Student: How does an antibody grip a helical surface that mixes exposed hydrophobic side chains with acidic and basic ones? The target is bacterial nitrogen regulatory protein P-II: MYLLIAVINNEQVLEDLVTGWIDMGITEATVAETTDLLQLISNNIPIFAGFRTMTTGGSTHNKTIFTAVEDKELLEKATGFIQSLFRQTGKPSQGFYFVVPLVDKGALGLEAL

The starting Fv, with heavy (HC) and light (LC) chains each numbered sequentially, is: VH: EVQLLESGGGLVQPGGSLRLSCAASGFTISGNSMSWVRQAPGKGLEWVSAISLLGGRTYYADSVKGRFTISRDNSKNTLYLQMNSLRAEDTAVYYCAKGFFYLGYWGQGTLVTVSS VL: DIQMTQSPSSLSASVGDRVTITCRASQSVDGFLNWYQQKPGKAPKLLIYAASFLQSGVPSRFSGSGSGTDFTLTISSLQPEDFATYYCQQTYPRSKYTFGQGTKVEIK

Co-folded model of the target and the binder:
């Protein structure tokens, strides 16, 4: 099992990513609103506000998406899809991803429905 | 198992209208992208329209934009294609399919014939 | 628009033959390429997605390769049930999706 974590700086890429992952059967992903360190600095120190505009195009947040992926073949599809989406933008610094070995996972809540 | 069943095809005169239906079973249309693809007799495949779960967006090929409308009814688990101002070149078998980037499951199709 | 050109338009082959079908895009579609099989009077069936990944339930004699503009579908040992028309499709993000014209595989 693997945990795939993708940090996405482009809302259009995020929409395409979710669409393609659903098409391939990845349906249990979680999305969080996140802020990187440089963006945090520029938000809280006015002298650096212009720096944020140059680095993120004025965006105050990015999105981080988390999904567990059971096998390596599906992982390769999921990460290959991310890479292809970012390549077609032609822009640098649009995001990044991590892959982490996942020891265990569990569902929380009422399961007897 | 995923199943898709198209209906509503038939013979119609140029300038007429038809509404195609695609009844889905084995999954919910809500939470999935859905597409229409057509095939003229003896010809290849042509993508027609899609509806995305994200933002409720709809997409159309240039050949049908302004004339065709894709929609769905989640309570009936059914996809629709409203076809207006029909032309002879719209004559085709119309397939519904589950997906947007990858069309993993297809219906058997319904024939639309536009002829005087 | 991105044009997809398949070669050959048709071929004749015998059971057990290795069959290769190519698909060329007029501009890069990266890995956003699918392959479908269609038998007469039937709906298309997805074989390969994202250029090289085998759809569930598709026999391993089918394989796909390529990226960018040049793609290949290979049937390693043709079986009687493989006589059909094969279509490639590009789904490059934000493009208008297009299919190749088809390749008919016939029994020799």
């Amino acid at each position: 099992m693997y945990l795939l974590i993708a940090v996405i700086n482009n809302e259009q890429v995020l929409e395409d990513l979710v669409t393609g992952w659903i098409d391939m059967g990845i349906t249990e992903a979680t999305v969080a609103e996140t802020t990187d360190l440089l963006q945090l600095i520029s938000n809280n120190i006015p002298i650096f506000a212009g720096f944020r505009t140059m680095t993120t195009g004025g965006s105050t947040h990015n999105k981080t998406i988390f999904t567990a992926v059971e096998d390596k073949e599906l992982l390769e599809k999921a990460t290959g899809f991310i890479q292809s989406l970012f390549r077609q933008t032609g822009k640098p610094s649009q995001g990044f991803y991590f892959v982490v070995p996942l020891v265990d996972k569990g569902a929380l809540g009422l399961e007897a429905l | 198992e995923v199943q898709l069943l198209e209906s509503g095809g038939g013979l119609v005169q140029p300038g007429g209208s038809l509404r195609l239906s695609c009844a889905a079973s084995g999954f919910t249309i809500s939470g999935n992208s859905m597409s229409w693809v057509r095939q003229a007799p003896g010809k290849g495949l042509e993508w027609v329209s899609a509806i995305s779960l994200l933002g409720g967006r709809t997409y159309y090929a240039d050949s049908v934009k302004g004339r065709f409308t894709i929609s769905r009814d989640n309570s009936k688990n059914t996809l629709y294609l409203q076809m207006n101002s029909l032309r002879a070149e719209d004559t085709a078998v119309y397939y519904c399919a589950k997906g947007f980037f990858y069309l993993g499951y297809w219906g058997q199709g319904t024939l639309v014939t536009v002829s005087s | 628009d991105i044009q997809m050109t398949q070669s050959p338009s048709s071929l004749s082959a015998s059971v057990g033959d290795r069959v290769t079908i190519t698909c060329r895009a007029s501009q890069s579609v990266d890995g956003f390429l699918n392959w479908y099989q269609q038998k007469p009077g039937k709906a298309p069936k997805l074989l390969i997605y994202a250029a090289s990944f085998l759809q569930s339930g598709v026999p391993s004699r089918f394989s796909g390769s390529g990226s960018g503009t040049d793609f290949t579908l290979t049937i390693s040992s043709l079986q009687p049930e493989d006589f059909a028309t094969y279509y490639c499709q590009q789904t490059y993000p934000r493009s208008k999706y297009t299919f190749g014209q088809g390749t008919k595989v016939e029994i020799k």

Tutor: It has to cover the greasy patches while giving nearby charges suitable partners. Every structure and binding change here is a computer prediction, not a measurement.

Student: Does HC Arg57His/LC Phe53Ile/LC Pro93Ser/LC Arg94Val gain or lose affinity?

Tutor: It is predicted to lose a great deal. Originally, HC Arg57 and LC Arg94 form salt bridges with target Glu15 and Asp16, while LC Phe53 and Pro93 rest against target Lys77 and Gln88. The mutant has no reliable placement. Losing both bridges is a plausible cause, but the edits can't be separated.

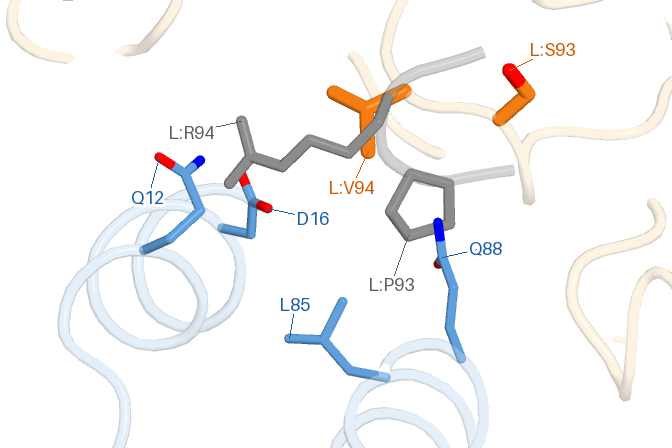
LC Arg94Val and Pro93Ser near target Gln12, Asp16, Leu85 and Gln88, with old side chains gray, new ones orange and target residues blue. Throughout, dashed lines are the polar contacts of just the one model drawn; the description keeps to bonds found in a majority of the models.

Student: Might HC Leu54Val/HC Tyr102Phe bind more poorly?

Tutor: No, it is expected to bind better, and becomes the working design. In CDR-H3, Phe102 keeps the tyrosine's backbone hydrogen bond to target Asp23 and its packing against Asp23, Met24 and Phe81, and adds Gly20. Neither residue at HC 54 makes a consistent contact. Either edit could be responsible.

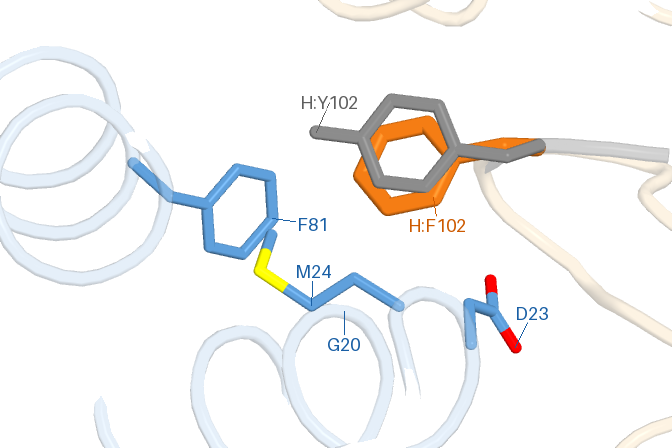
HC Tyr102Phe beside target Gly20, Asp23, Met24 and Phe81.

Student: What's the likely effect of LC Pro93Ser alone?

Tutor: No real change is predicted, so it isn't kept. This CDR-L3 position loses its packing against target Gln88, and LC Arg94 leaves target Gln12. LC Tyr92 gains a backbone hydrogen bond to Gln88, perhaps compensating.

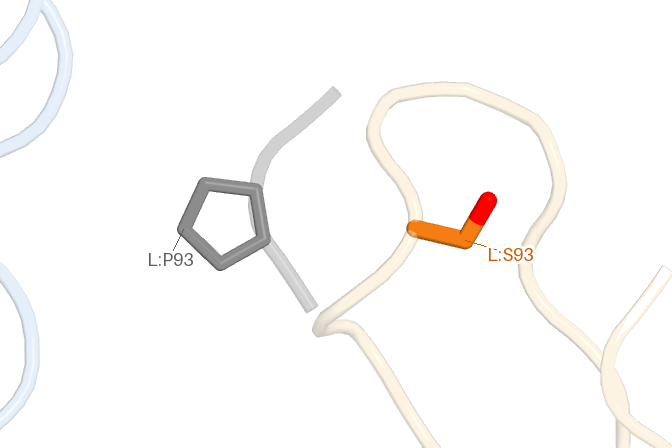
LC Pro93Ser, with the old binder laid onto the new pose.

Student: Is LC Leu54Lys a downgrade?

Tutor: No, it is predicted to be a lateral move. This CDR-L2 residue hydrogen-bonds to target Lys77 through its backbone, which either side chain allows. Leucine stays.

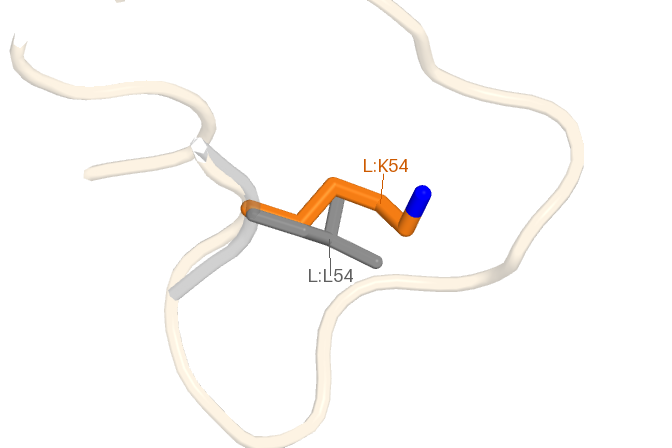
The site of LC Leu54Lys.

Student: With LC Tyr49Arg, should we expect improvement?

Tutor: No, expect a steep decline. This framework tyrosine lies against target Met24 and Lys77, and with arginine no convincing complex emerges. A positive charge beside a lysine and a hydrophobic methionine is probably unwelcome.

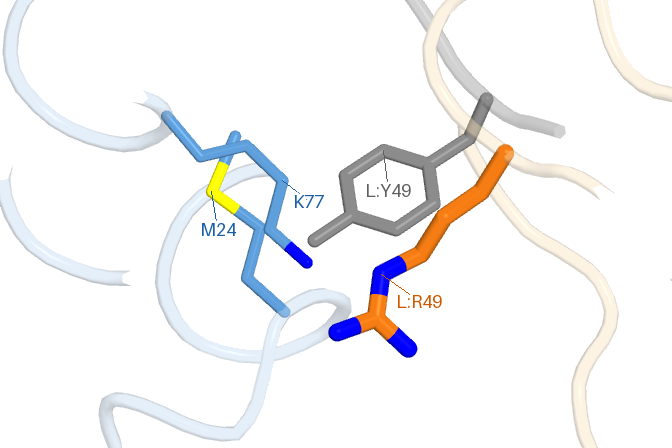
LC Tyr49Arg with target Met24 and Lys77.

Student: How does HC Gly99Arg look for binding?

Tutor: Very poor in the prediction, with no dependable pose. Gly99 only grazes target Asp23. Arginine might seem a natural partner for that acid, but its bulk may disrupt CDR-H3, whose next three residues all hydrogen-bond to Asp23 through their backbone.

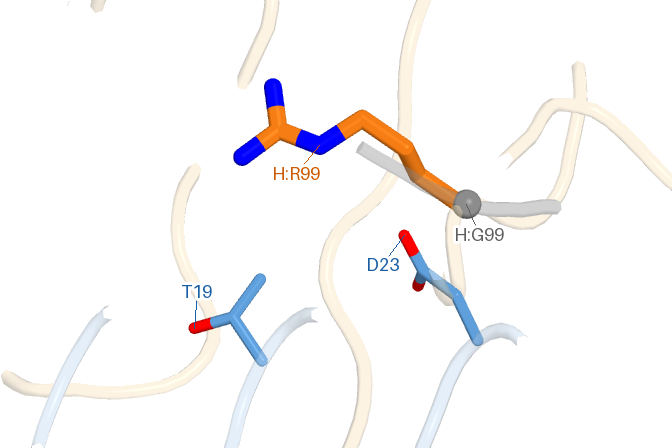
HC Gly99Arg laid onto the earlier pose, near target Thr19 and Asp23.

Student: Does HC Leu53Val lose or gain affinity?

Tutor: It gains predicted affinity and joins the working design. Both side chains at this CDR-H2 position touch target Ile22. The shorter, branched valine may fit more comfortably, though the contacts don't show why.

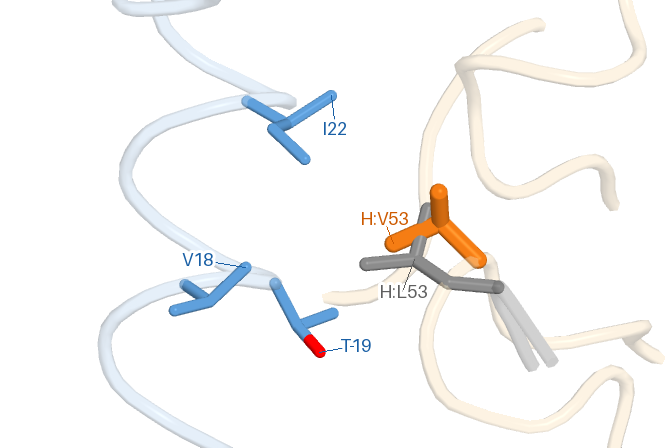
HC Leu53Val near target Val18, Thr19 and Ile22.

Student: Might HC Gly99Ala/LC Phe32Leu/LC Tyr49Asn/LC Arg94Lys weaken binding?

Tutor: Yes, much poorer binding is expected. LC Leu32 touches only target Phe81, whereas phenylalanine also covers Ser84 and Leu85. HC Ala99 presses against target Asp23, and HC Phe102 loses its backbone bond there. LC Asn49 trades target Met24 for a hydrogen bond to Lys77, and LC Lys94 keeps the Asp16 bridge. Thinner packing and a disturbed CDR-H3 are suspects, but neither is isolated.

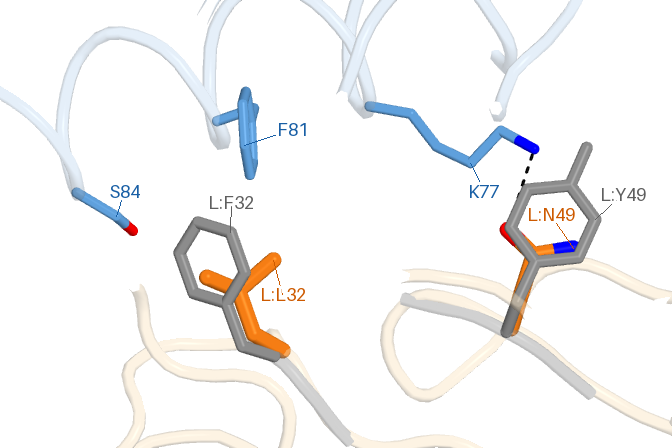
LC Phe32Leu and Tyr49Asn near target Lys77, Phe81 and Ser84, with the old binder laid onto the new pose.

Student: What's the likely effect of HC Gly31Asp/LC Gly31His/LC Pro93Ser/LC Tyr97Gln?

Tutor: A predicted gain in binding, and all four are carried forward. In CDR-L1, His31 hydrogen-bonds to target Arg87, where glycine made no lasting contact. LC Asp30 gains a hydrogen bond to target Ser84, and LC Tyr92 and Arg94 gain bonds to Gln88. HC Asp31 just brushes target Ile22, while LC Ser93 and Gln97 have no regular partner. The richer polar network may explain the gain, though no single edit can claim it.

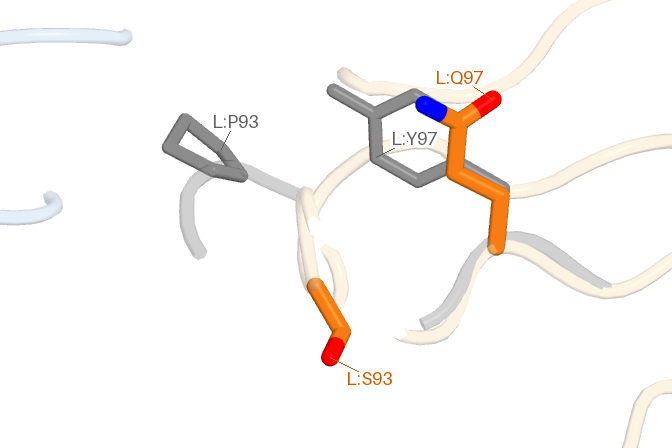
LC Pro93Ser and Tyr97Gln, with the old binder laid onto the new pose.

Student: Should HC Asp31Asn count as a downgrade?

Tutor: No, it is modelled as a sideways step. Either residue at this CDR-H1 position only skims target Ile22, so the charge seems unimportant. Aspartate stays.

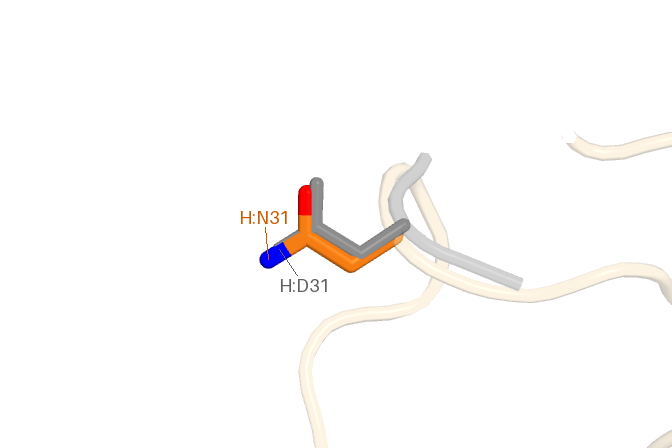
The site of HC Asp31Asn.

Student: Should LC Thr91Ser improve the binder?

Tutor: No, expect no meaningful change. Neither side chain in this CDR-L3 position consistently reaches the target, although LC Phe32 slips off target Gln88. Threonine remains.

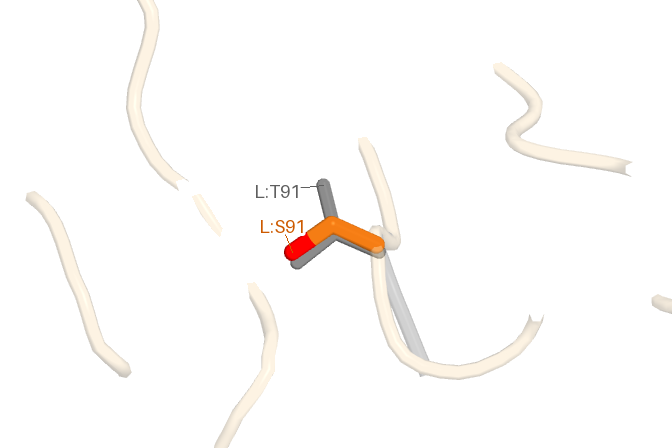
The site of LC Thr91Ser.

Student: How does HC Phe101Tyr look?

Tutor: Unremarkable, with predicted binding unchanged, so it isn't adopted. The ring still sits against target Asp16, Thr19 and Phe81, and adds Gly20 and a hydrogen bond to Asp16. That bond may merely repay the cost of taking a hydroxyl out of water. LC Leu54 also loses its bond to target Lys77.

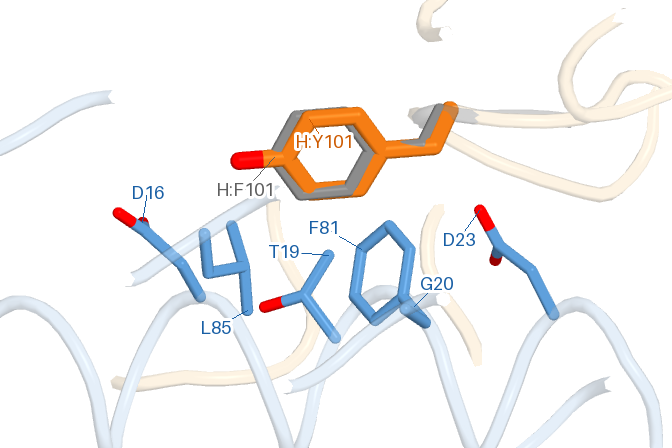
HC Phe101Tyr among target Asp16, Thr19, Gly20, Asp23, Phe81 and Leu85.

Student: Does the reversal HC Phe102Tyr gain or lose affinity?

Tutor: Neither, by the prediction, so phenylalanine stays. Tyrosine keeps target Asp23, Met24 and Phe81, while Gly20 passes to HC Phe101. Either ring seems to serve, hinting that HC Leu54Val mattered in the earlier pair, though the background has since changed.

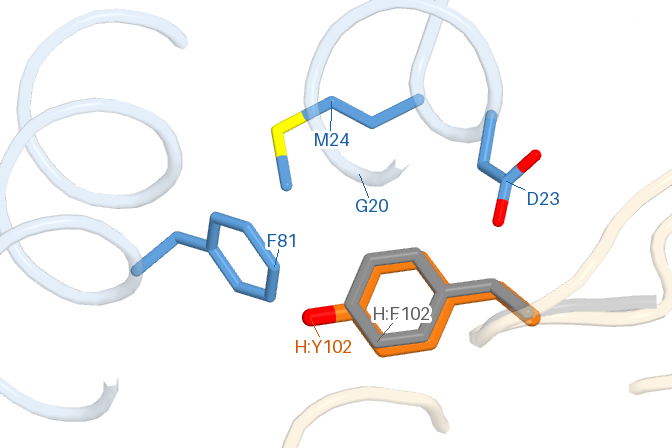
HC Phe102Tyr beside target Gly20, Asp23, Met24 and Phe81.

Student: Might LC Phe32Pro bind more poorly?

Tutor: Yes, weaker binding is expected. Phenylalanine spans target Phe81, Ser84, Leu85 and Gln88, while proline scarcely reaches Ser84 and Gln88. Hydrogen bonds from LC Asp30 and Tyr92 to those two residues also vanish. As the leucine mutant hinted, this patch appears to need a broad ring.

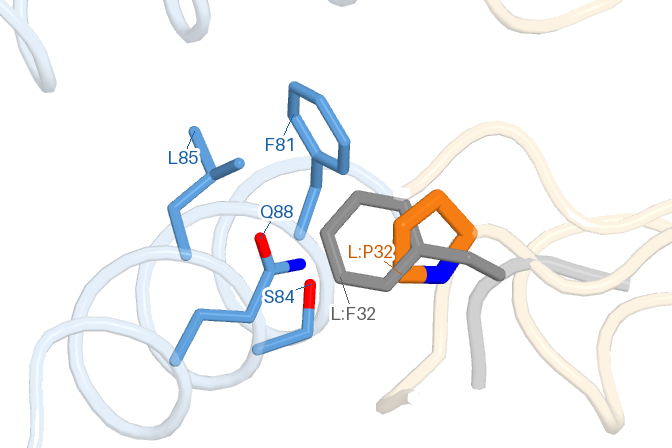
LC Phe32Pro facing target Phe81, Ser84, Leu85 and Gln88.

Student: What's the likely effect of LC Tyr49Gly?

Tutor: It is predicted to bind more strongly, and the edit is kept. Glycine gives up the tyrosine's contacts with target Met24 and Lys77, and LC Leu54 loses its bond to Lys77. However, HC Phe102 now reaches Lys77 and LC Phe53 reaches target Glu76. Removing bulk may let these rings settle closer, whereas arginine brought both length and charge.

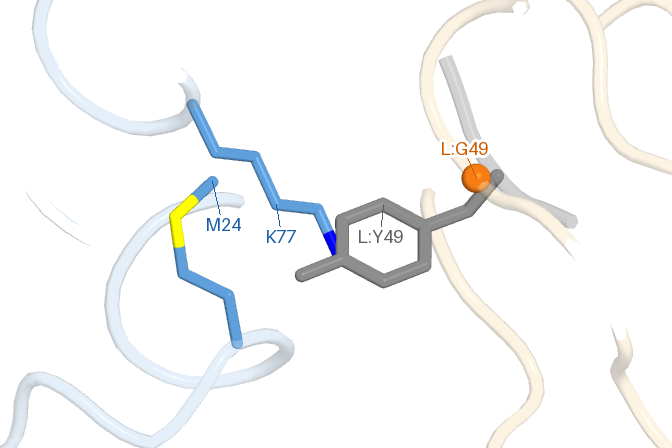
LC Tyr49Gly with target Met24 and Lys77.

Student: Which design comes out best overall?

Tutor: That last mutant, predicted to bind far better than the start. It carries HC Gly31Asp/Leu53Val/Leu54Val/Tyr102Phe and LC Gly31His/Tyr49Gly/Pro93Ser/Tyr97Gln: VH: EVQLLESGGGLVQPGGSLRLSCAASGFTISDNSMSWVRQAPGKGLEWVSAISVVGGRTYYADSVKGRFTISRDNSKNTLYLQMNSLRAEDTAVYYCAKGFFFLGYWGQGTLVTVSS VL: DIQMTQSPSSLSASVGDRVTITCRASQSVDHFLNWYQQKPGKAPKLLIGAASFLQSGVPSRFSGSGSGTDFTLTISSLQPEDFATYYCQQTYSRSKQTFGQGTKVEIK

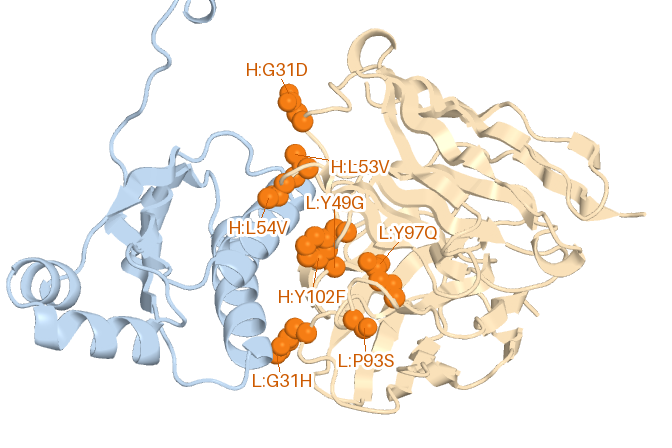
The final complex, with the target pale blue, the binder pale orange and changed side chains as orange spheres.

Student: So what does this target want?

Tutor: The predictions favor aromatic rings at HC 100 to 102, covering target Thr19, Met24 and Phe81 while their backbone holds Asp23. Phenylalanine or tyrosine serves at HC 101 and 102. They also favor LC Phe32 over the Phe81 and Leu85 patch, and compact valines at HC 53 and 54, which end up against target Ile22 and Val18.

Around that core, the best model pairs HC Arg57 with target Glu15, LC Arg94 with Asp16, and LC Asp30 and His31 with Arg87. Glycine is preferred at HC 99 and LC 49. Avoid arginine at either position or a shrunken LC 32, and be wary of removing both salt bridges to the target's acids.